# Reading a minibinder interface through its mutations

Our starting design is a 63-residue minibinder that lays a strand alongside an exposed strand of a putative bacterial pterin-4-alpha-carbinolamine dehydratase.

Target: MHSLRNKRCLPCEGGVPKLSLEAAKAQIQHLSDGWQLNKDGTEIVGSFSFNDFHESMGFANAVAFVANTEGHHPVLSVAWASCEVRYWTHAIHGLSENDFICAAKIDALYEQYEAPPPVCAIA

Starting design: GFRYKFEKKGEKDPHLTIEWLDDDPNYVLFIFYTKDEVILSGYEYNPETGTLKLLEEETINLN

Structure prediction before any mutation:
Amino acid sequence: MHSLRNKRCLPCEGGVPKLSLEAAKAQIQHLSDGWQLNKDGTEIVGSFSFNDFHESMGFANAVAFVANTEGHHPVLSVAWASCEVRYWTHAIHGLSENDFICAAKIDALYEQYEAPPPVCAIA
Amino acid sequence: GFRYKFEKKGEKDPHLTIEWLDDDPNYVLFIFYTKDEVILSGYEYNPETGTLKLLEEETINLN
Repeated sequence: MHSLRNKRCLPCEGGVPKLSLEAAKAQIQHLSDGWQLNKDGTEIVGSFSFNDFHESMGFANAVAFVANTEGHHPVLSVAWASCEVRYWTHAIHGLSENDFICAAKIDALYEQYEAPPPVCAIA
Repeated sequence: GFRYKFEKKGEKDPHLTIEWLDDDPNYVLFIFYTKDEVILSGYEYNPETGTLKLLEEETINLN
């Protein structure tokens, strides 16, 4: 089940536990295939594809909303037809559950982008 | 605060990187974009007064 996306991030003042490489490997299994863990287990990077820069920027705005709401922010890299989202927890120099919570919420955004429109067009 | 980097990788391949400098809950970054530009506007929200104060703004030309 998607329990990560239903959680809320804890405050990021260094009171959150740092995940071991093994714990991070376990957590990433709950994310979409677009997320990758770096070799040291200190960062995750999600890659998302679009049709043009307009769509990529729209997604970046939606990610910014998640980041502001959770109080935990990524590095965003927006290209013509893609957006990369990089998460880590600065205070612990590695990954916390907060990074995976935010990543799971961002997966939910991309699922909405991929879903066909549910509303019948009136015009 | 935020930091950004913009570069065009080739003739039609813009790359824009945006990084928040901290997780201050009273710092809000607004991202406005058109076909010609991206505007990054950082505000300070005052929860006691409900007001926004513009702290910094960058305009990035996409052409």

All structures and effects here are computed, and none has been confirmed by experiment.

In the binder's second strand, Leu16 and Ile18 form backbone hydrogen bonds with the target's Val78 and Leu76. Nearby, the binder's Pro14 meets the target's Phe53 and Trp80, while its Trp20 and Asp23 reach the loop around the target's His73. Ile31 and Tyr33, in the binder's third strand, face a target helix. Every mutation is made in the binder, starting from the best design so far.

## Step 1: Y33H

I'd call Y33H a large loss for predicted binding. The binder's Tyr33 lies against the target's His54, Met57 and Gly58 and hydrogen-bonds to the helix backbone. With histidine, the binder cannot be placed reliably. The shorter ring may fall short in this setting.

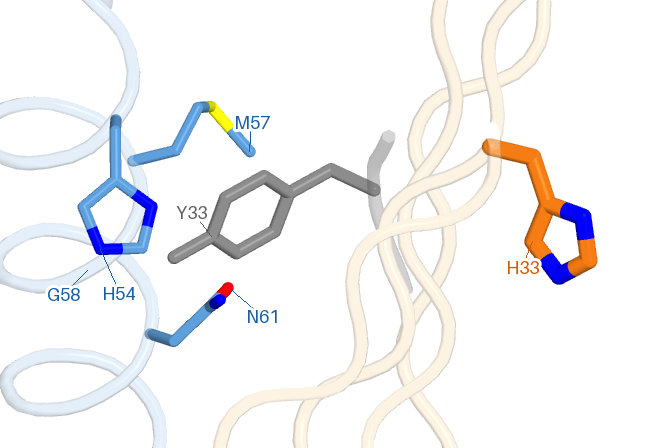
Y33H beside the target's His54, Met57 and Gly58, with the old side chain gray, the new one orange and target residues blue. In every panel, a dashed line is a polar contact in that particular model; a bond that most other predictions lack is treated as absent in the text.

## Step 2: P14Q, W20F, I31T

This trio is predicted to bind far more loosely, and its position on the target becomes uncertain. The binder's Trp20 covers the target's Ala64, His73, Pro74 and Leu76, and phenylalanine offers less surface. Positions 14 and 31 also turn polar. Lost nonpolar contact is plausible, but we cannot single out one mutation.

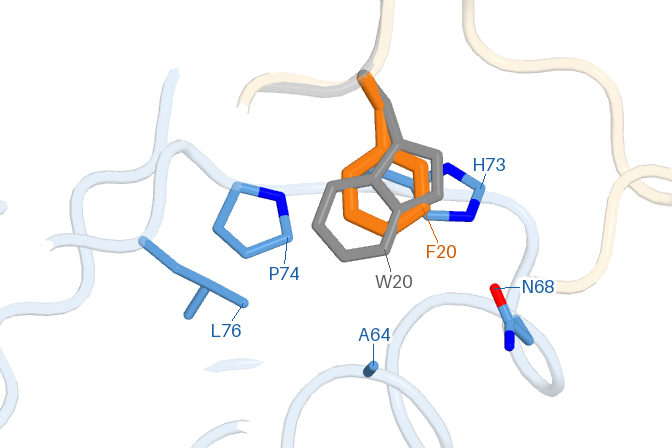
W20F among the target's Ala64, His73, Pro74 and Leu76.

## Step 3: I18A, V38L, L62F

For I18A, V38L and L62F, the computed result is a loss in binding. The binder's Ala18 keeps the backbone bond to the target's Leu76. However, binder Leu38 only grazes target Met57, and binder Phe62 loses leucine's contact with target Phe53. Larger side chains need not pack better.

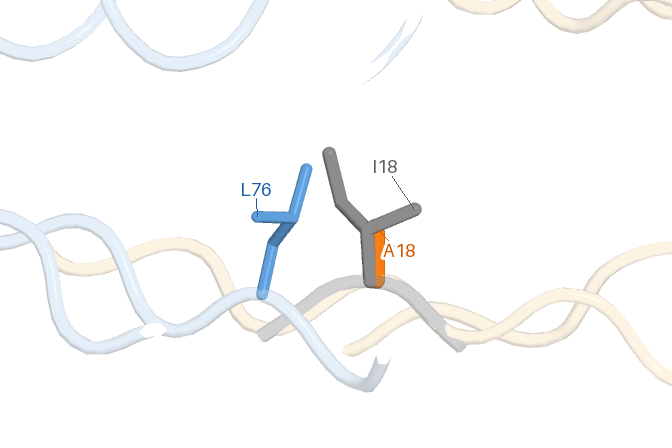
I18A next to the target's Leu76.

## Step 4: D23N

The change is D23N, and predicted binding declines sharply. The binder's Asp23 hydrogen-bonds to both the side chain and backbone of the target's His73. Asparagine has a similar shape but no charge, and no dependable complex emerges. This version of the binder may rely on that carboxylate.

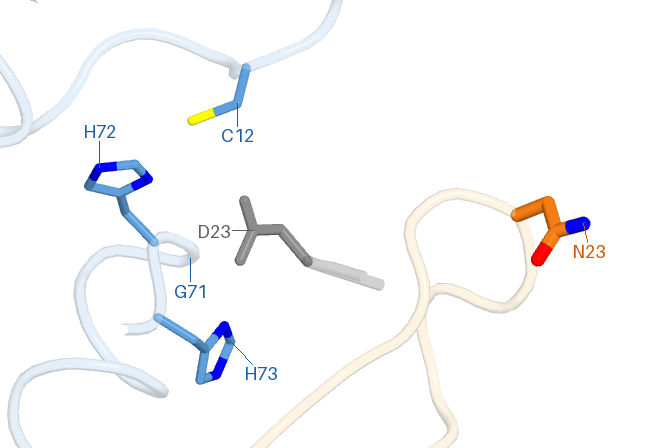
D23N, laid onto the earlier design's pose, near the target's Gly71, His72 and His73.

## Step 5: D13E, L16A, I31G

Together, D13E, L16A and I31G produce much looser predicted binding, with no clear docking. The binder's Asp13 only brushes the target's Trp80, but its Leu16 and Ile31 rest on the target's Met57 and Asn61. Truncating both probably leaves a gap against the helix.

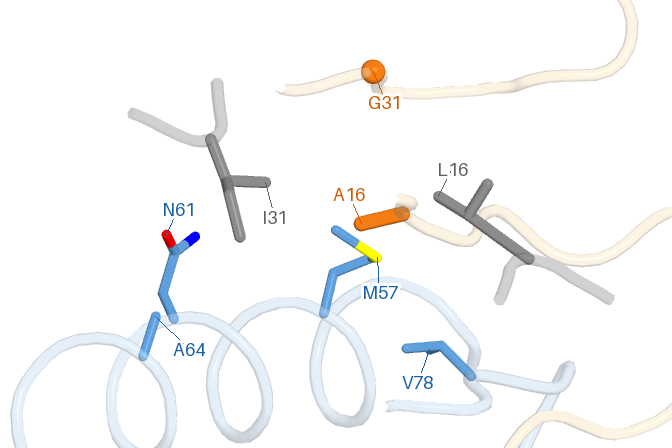
L16A and I31G, laid onto the earlier design's pose, facing the target's Met57, Asn61, Ala64 and Val78.

## Step 6: P14V

The P14V variant's affinity is estimated to be far higher. Like proline, the binder's Val14 touches the target's Phe53 and Trp80, although the backbone bond to Trp80 disappears. New contacts join binder Lys12 to target Trp80 and binder Trp20 to target Ala67. Valine suits strands and may let this one settle better. We carry P14V forward.

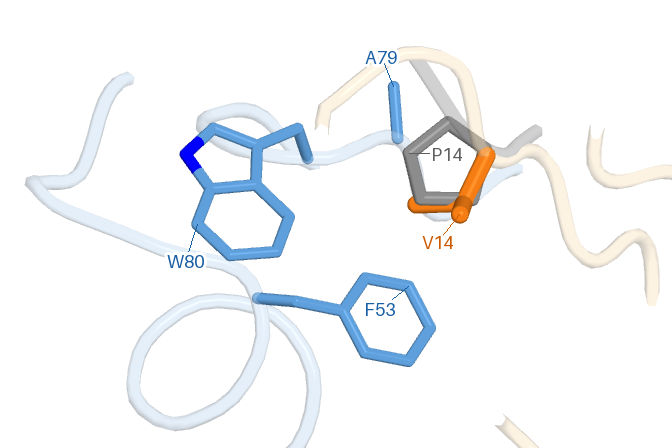
P14V beside the target's Phe53, Ala79 and Trp80.

## Step 7: I18P, D23N, L29I

I'd count I18P, D23N and L29I as a major setback for predicted binding. The model finds no trustworthy arrangement. Proline lacks an amide hydrogen, so it could disrupt pairing with the target's Leu76. The other mutations alter residues bonded to the target's His73 and Asn68, so the cause stays open.

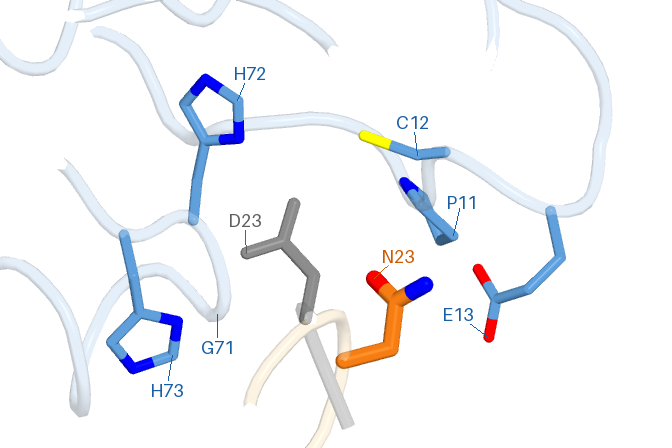
D23N near the target's Glu13, Gly71, His72 and His73.

## Step 8: E11M, D23L, Y33R

With E11M, D23L and Y33R, modelled binding is much weaker and the binder's placement is unresolved. Binder position 11 hardly meets the target. More plausibly, leucine's inability to hydrogen-bond with the target's His73 matters, or arginine poorly replaces a ring against the target's Met57.

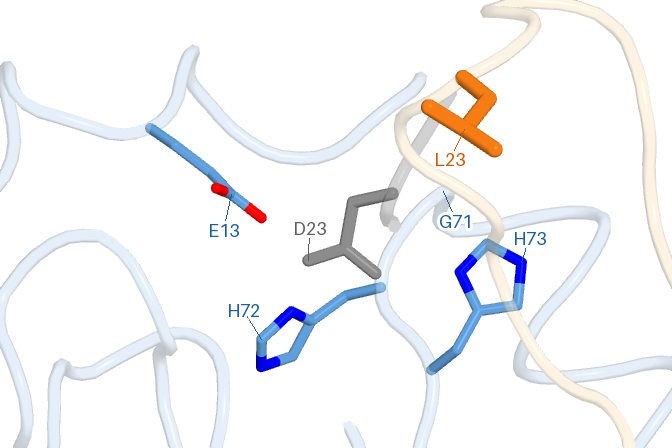
D23L, laid onto the earlier design's pose, near the target's Gly71, His72 and His73.

## Step 9: I31F, Y33H, Y45K

For I31F, Y33H and Y45K, the computed result is a gain in binding. The binder's Ile31 touched the target's Asn61 and Ala64; Phe31 also reaches Met57, Ala60 and Leu76. The binder's His33 hydrogen-bonds to the target's His54, while binder position 45 stays out of contact. Y33H alone fared badly in step 1, so its effect seems to depend on its surroundings. All three mutations are kept.

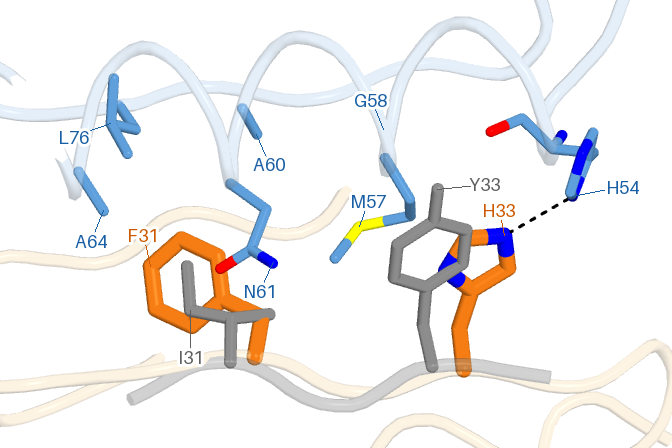
I31F and Y33H against the target's His54, Met57, Ala60, Asn61, Ala64 and Leu76.

## Step 10: V14Y, I18Y, D23T

The changes are V14Y, I18Y and D23T, and predicted binding falls steeply, leaving no credible complex to inspect. Bulky rings enter the strand facing the target's Phe53 and Leu76, while threonine replaces the aspartate bonded to the target's His73. Any of these could contribute.

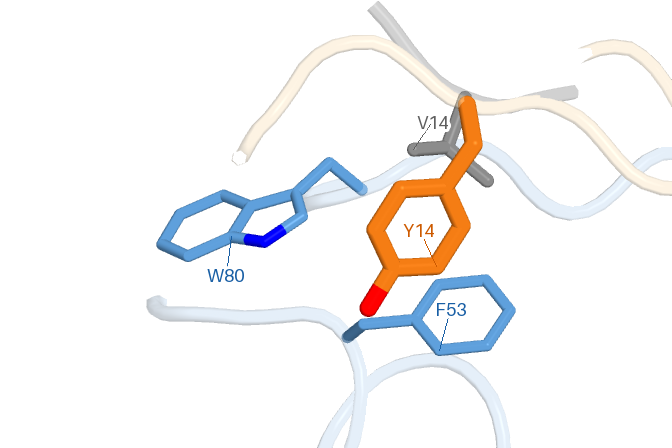
V14Y beside the target's Phe53 and Trp80.

## Step 11: V14Y, F30P, F31I

Combining V14Y, F30P and F31I produces looser predicted binding. The binder's Tyr14 touches the target's Phe53 and Trp80, but its Ile31 gives up the target's Ala60, Ala64 and Leu76. Binder Leu16 also loses target Met57. Proline may distort the third strand and so loosen this packing.

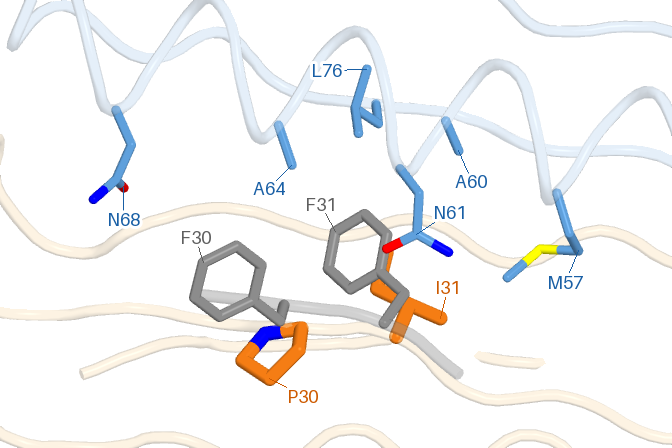
F31I and F30P facing the target's Met57, Ala60, Asn61, Ala64 and Asn68.

## Step 12: L16K, I18V, D23Q

With L16K, I18V and D23Q, affinity is estimated to be far lower, and the docking is unreliable. Lysine brings a charge to where the binder's Leu16 met the target's nonpolar Met57. That is a likely cost, though the mutations opposite the target's Leu76 and His73 may add to it.

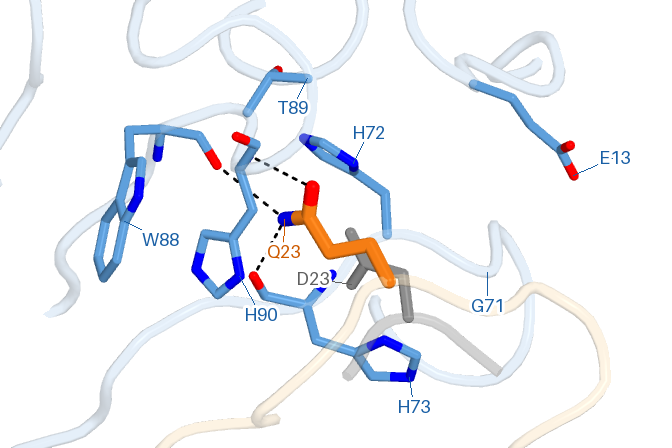
D23Q near the target's Glu13, Gly71, His72 and His73.

## Step 13: D23N

I'd call D23N neutral for predicted binding. The binder's Asn23 preserves aspartate's hydrogen bonds to the target's His73 and adds bonding to the target's Glu13. Compare step 4: the interface has since changed, and it apparently no longer needs this charge. With no clear gain, Asp23 stays.

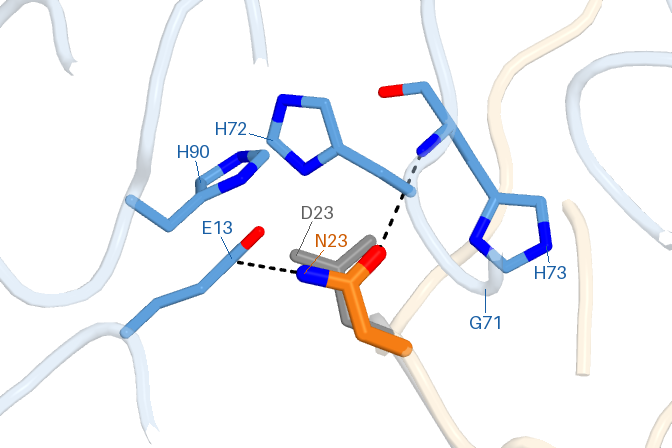
D23N among the target's Glu13, His72 and His73.

## Step 14: E11D, L16F, L62F

The variant carrying E11D, L16F and L62F is predicted to bind more loosely. The binder's Asp11 remains peripheral, and its new rings at 16 and 62 still touch the target's Met57 and Phe53, respectively. However, binder Phe31 loses Met57, which suggests crowding by Phe16.

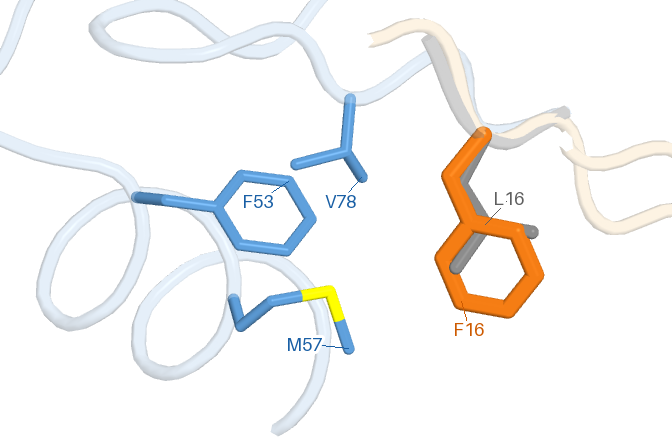
L16F near the target's Phe53, Met57 and Val78.

## Step 15: V28P, F31I, F32D

For V28P, F31I and F32D, computed binding is about level with the best design so far. The binder's Pro28 still meets the target's Asn68, and its Asp32 makes no lasting contact. Binder Ile31 retains the target's Ala60, Asn61 and Ala64 but loses Met57 and Leu76. Phenylalanine is therefore not indispensable here. These mutations are not kept.

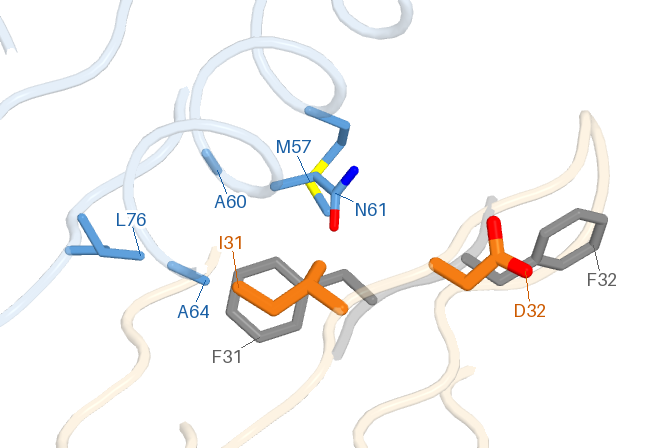
F31I and F32D with the target's Met57, Ala60, Asn61, Ala64 and Leu76.

## Step 16: K12M, H15V, F31D

The changes are K12M, H15V and F31D, and predicted binding drops heavily, with no well-defined placement. The binder's Lys12 lay on the target's Trp80, and its His15 scarcely touched the target. The likeliest problem is Asp31, which puts a charge against the largely nonpolar patch around the target's Ala60 and Leu76.

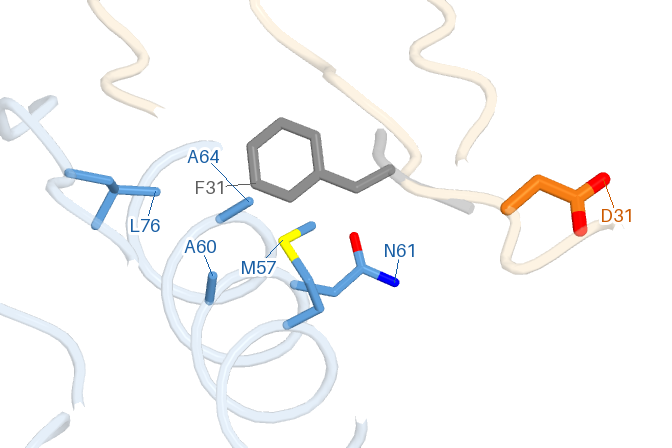
F31D, laid onto the earlier design's pose, facing the target's Met57, Ala60, Ala64 and Leu76.

## Step 17: H15K, V28H, L62E

Together, H15K, V28H and L62E produce tighter predicted binding. The binder's Lys15 only skims the target strand, while His28 and Glu62 retain contact with the target's Asn68 and Phe53, respectively. Binder His33 gains target Phe53, but binder Asp23 loses its bonds to target His73. These contacts do not clearly explain the gain. We keep all three mutations.

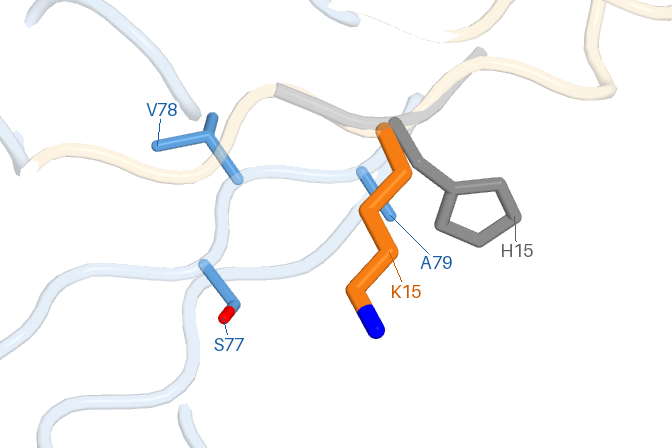
H15K beside the target's Ser77, Val78 and Ala79.

## The overall best design

The design from step 17 is the overall best. It carries P14V, H15K, V28H, I31F, Y33H, Y45K and L62E, and is predicted to bind far better than the start, with a confidently modelled interface.

Final design: GFRYKFEKKGEKDVKLTIEWLDDDPNYHLFFFHTKDEVILSGYEKNPETGTLKLLEEETINEN

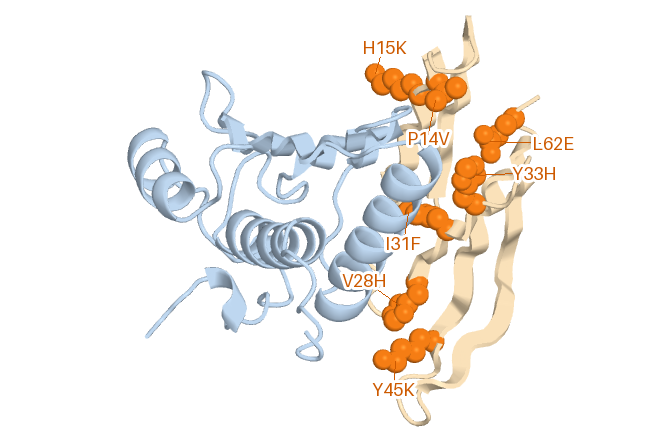
The whole final complex, with the target pale blue, the binder pale orange and side chains that differ from the start as orange spheres.

## What this target wants

The predictions favor a binder strand paired through positions 16 and 18 with the target's Val78 and Leu76. Along it, they favor Val14 against the target's Phe53 and Trp80, the only gain traced to a single mutation. They also retain Leu16 against the target's Met57 and a broad Trp20 spanning the target's Ala64, Ala67 and Pro74.

Facing the target helix, binder position 31 appears to need a sizeable hydrophobic side chain, either phenylalanine or isoleucine. Binder position 33 suits a ring that can hydrogen-bond to the target's His54, with the choice of tyrosine or histidine depending on context. Near the target's His73, aspartate serves at binder position 23, as does asparagine in a later design.

The predictions lean against small or charged side chains at binder positions 16 and 31, phenylalanine at 16 or 62, and proline at 18 or 30. Each was tried only alongside other mutations, so these warnings remain inferences.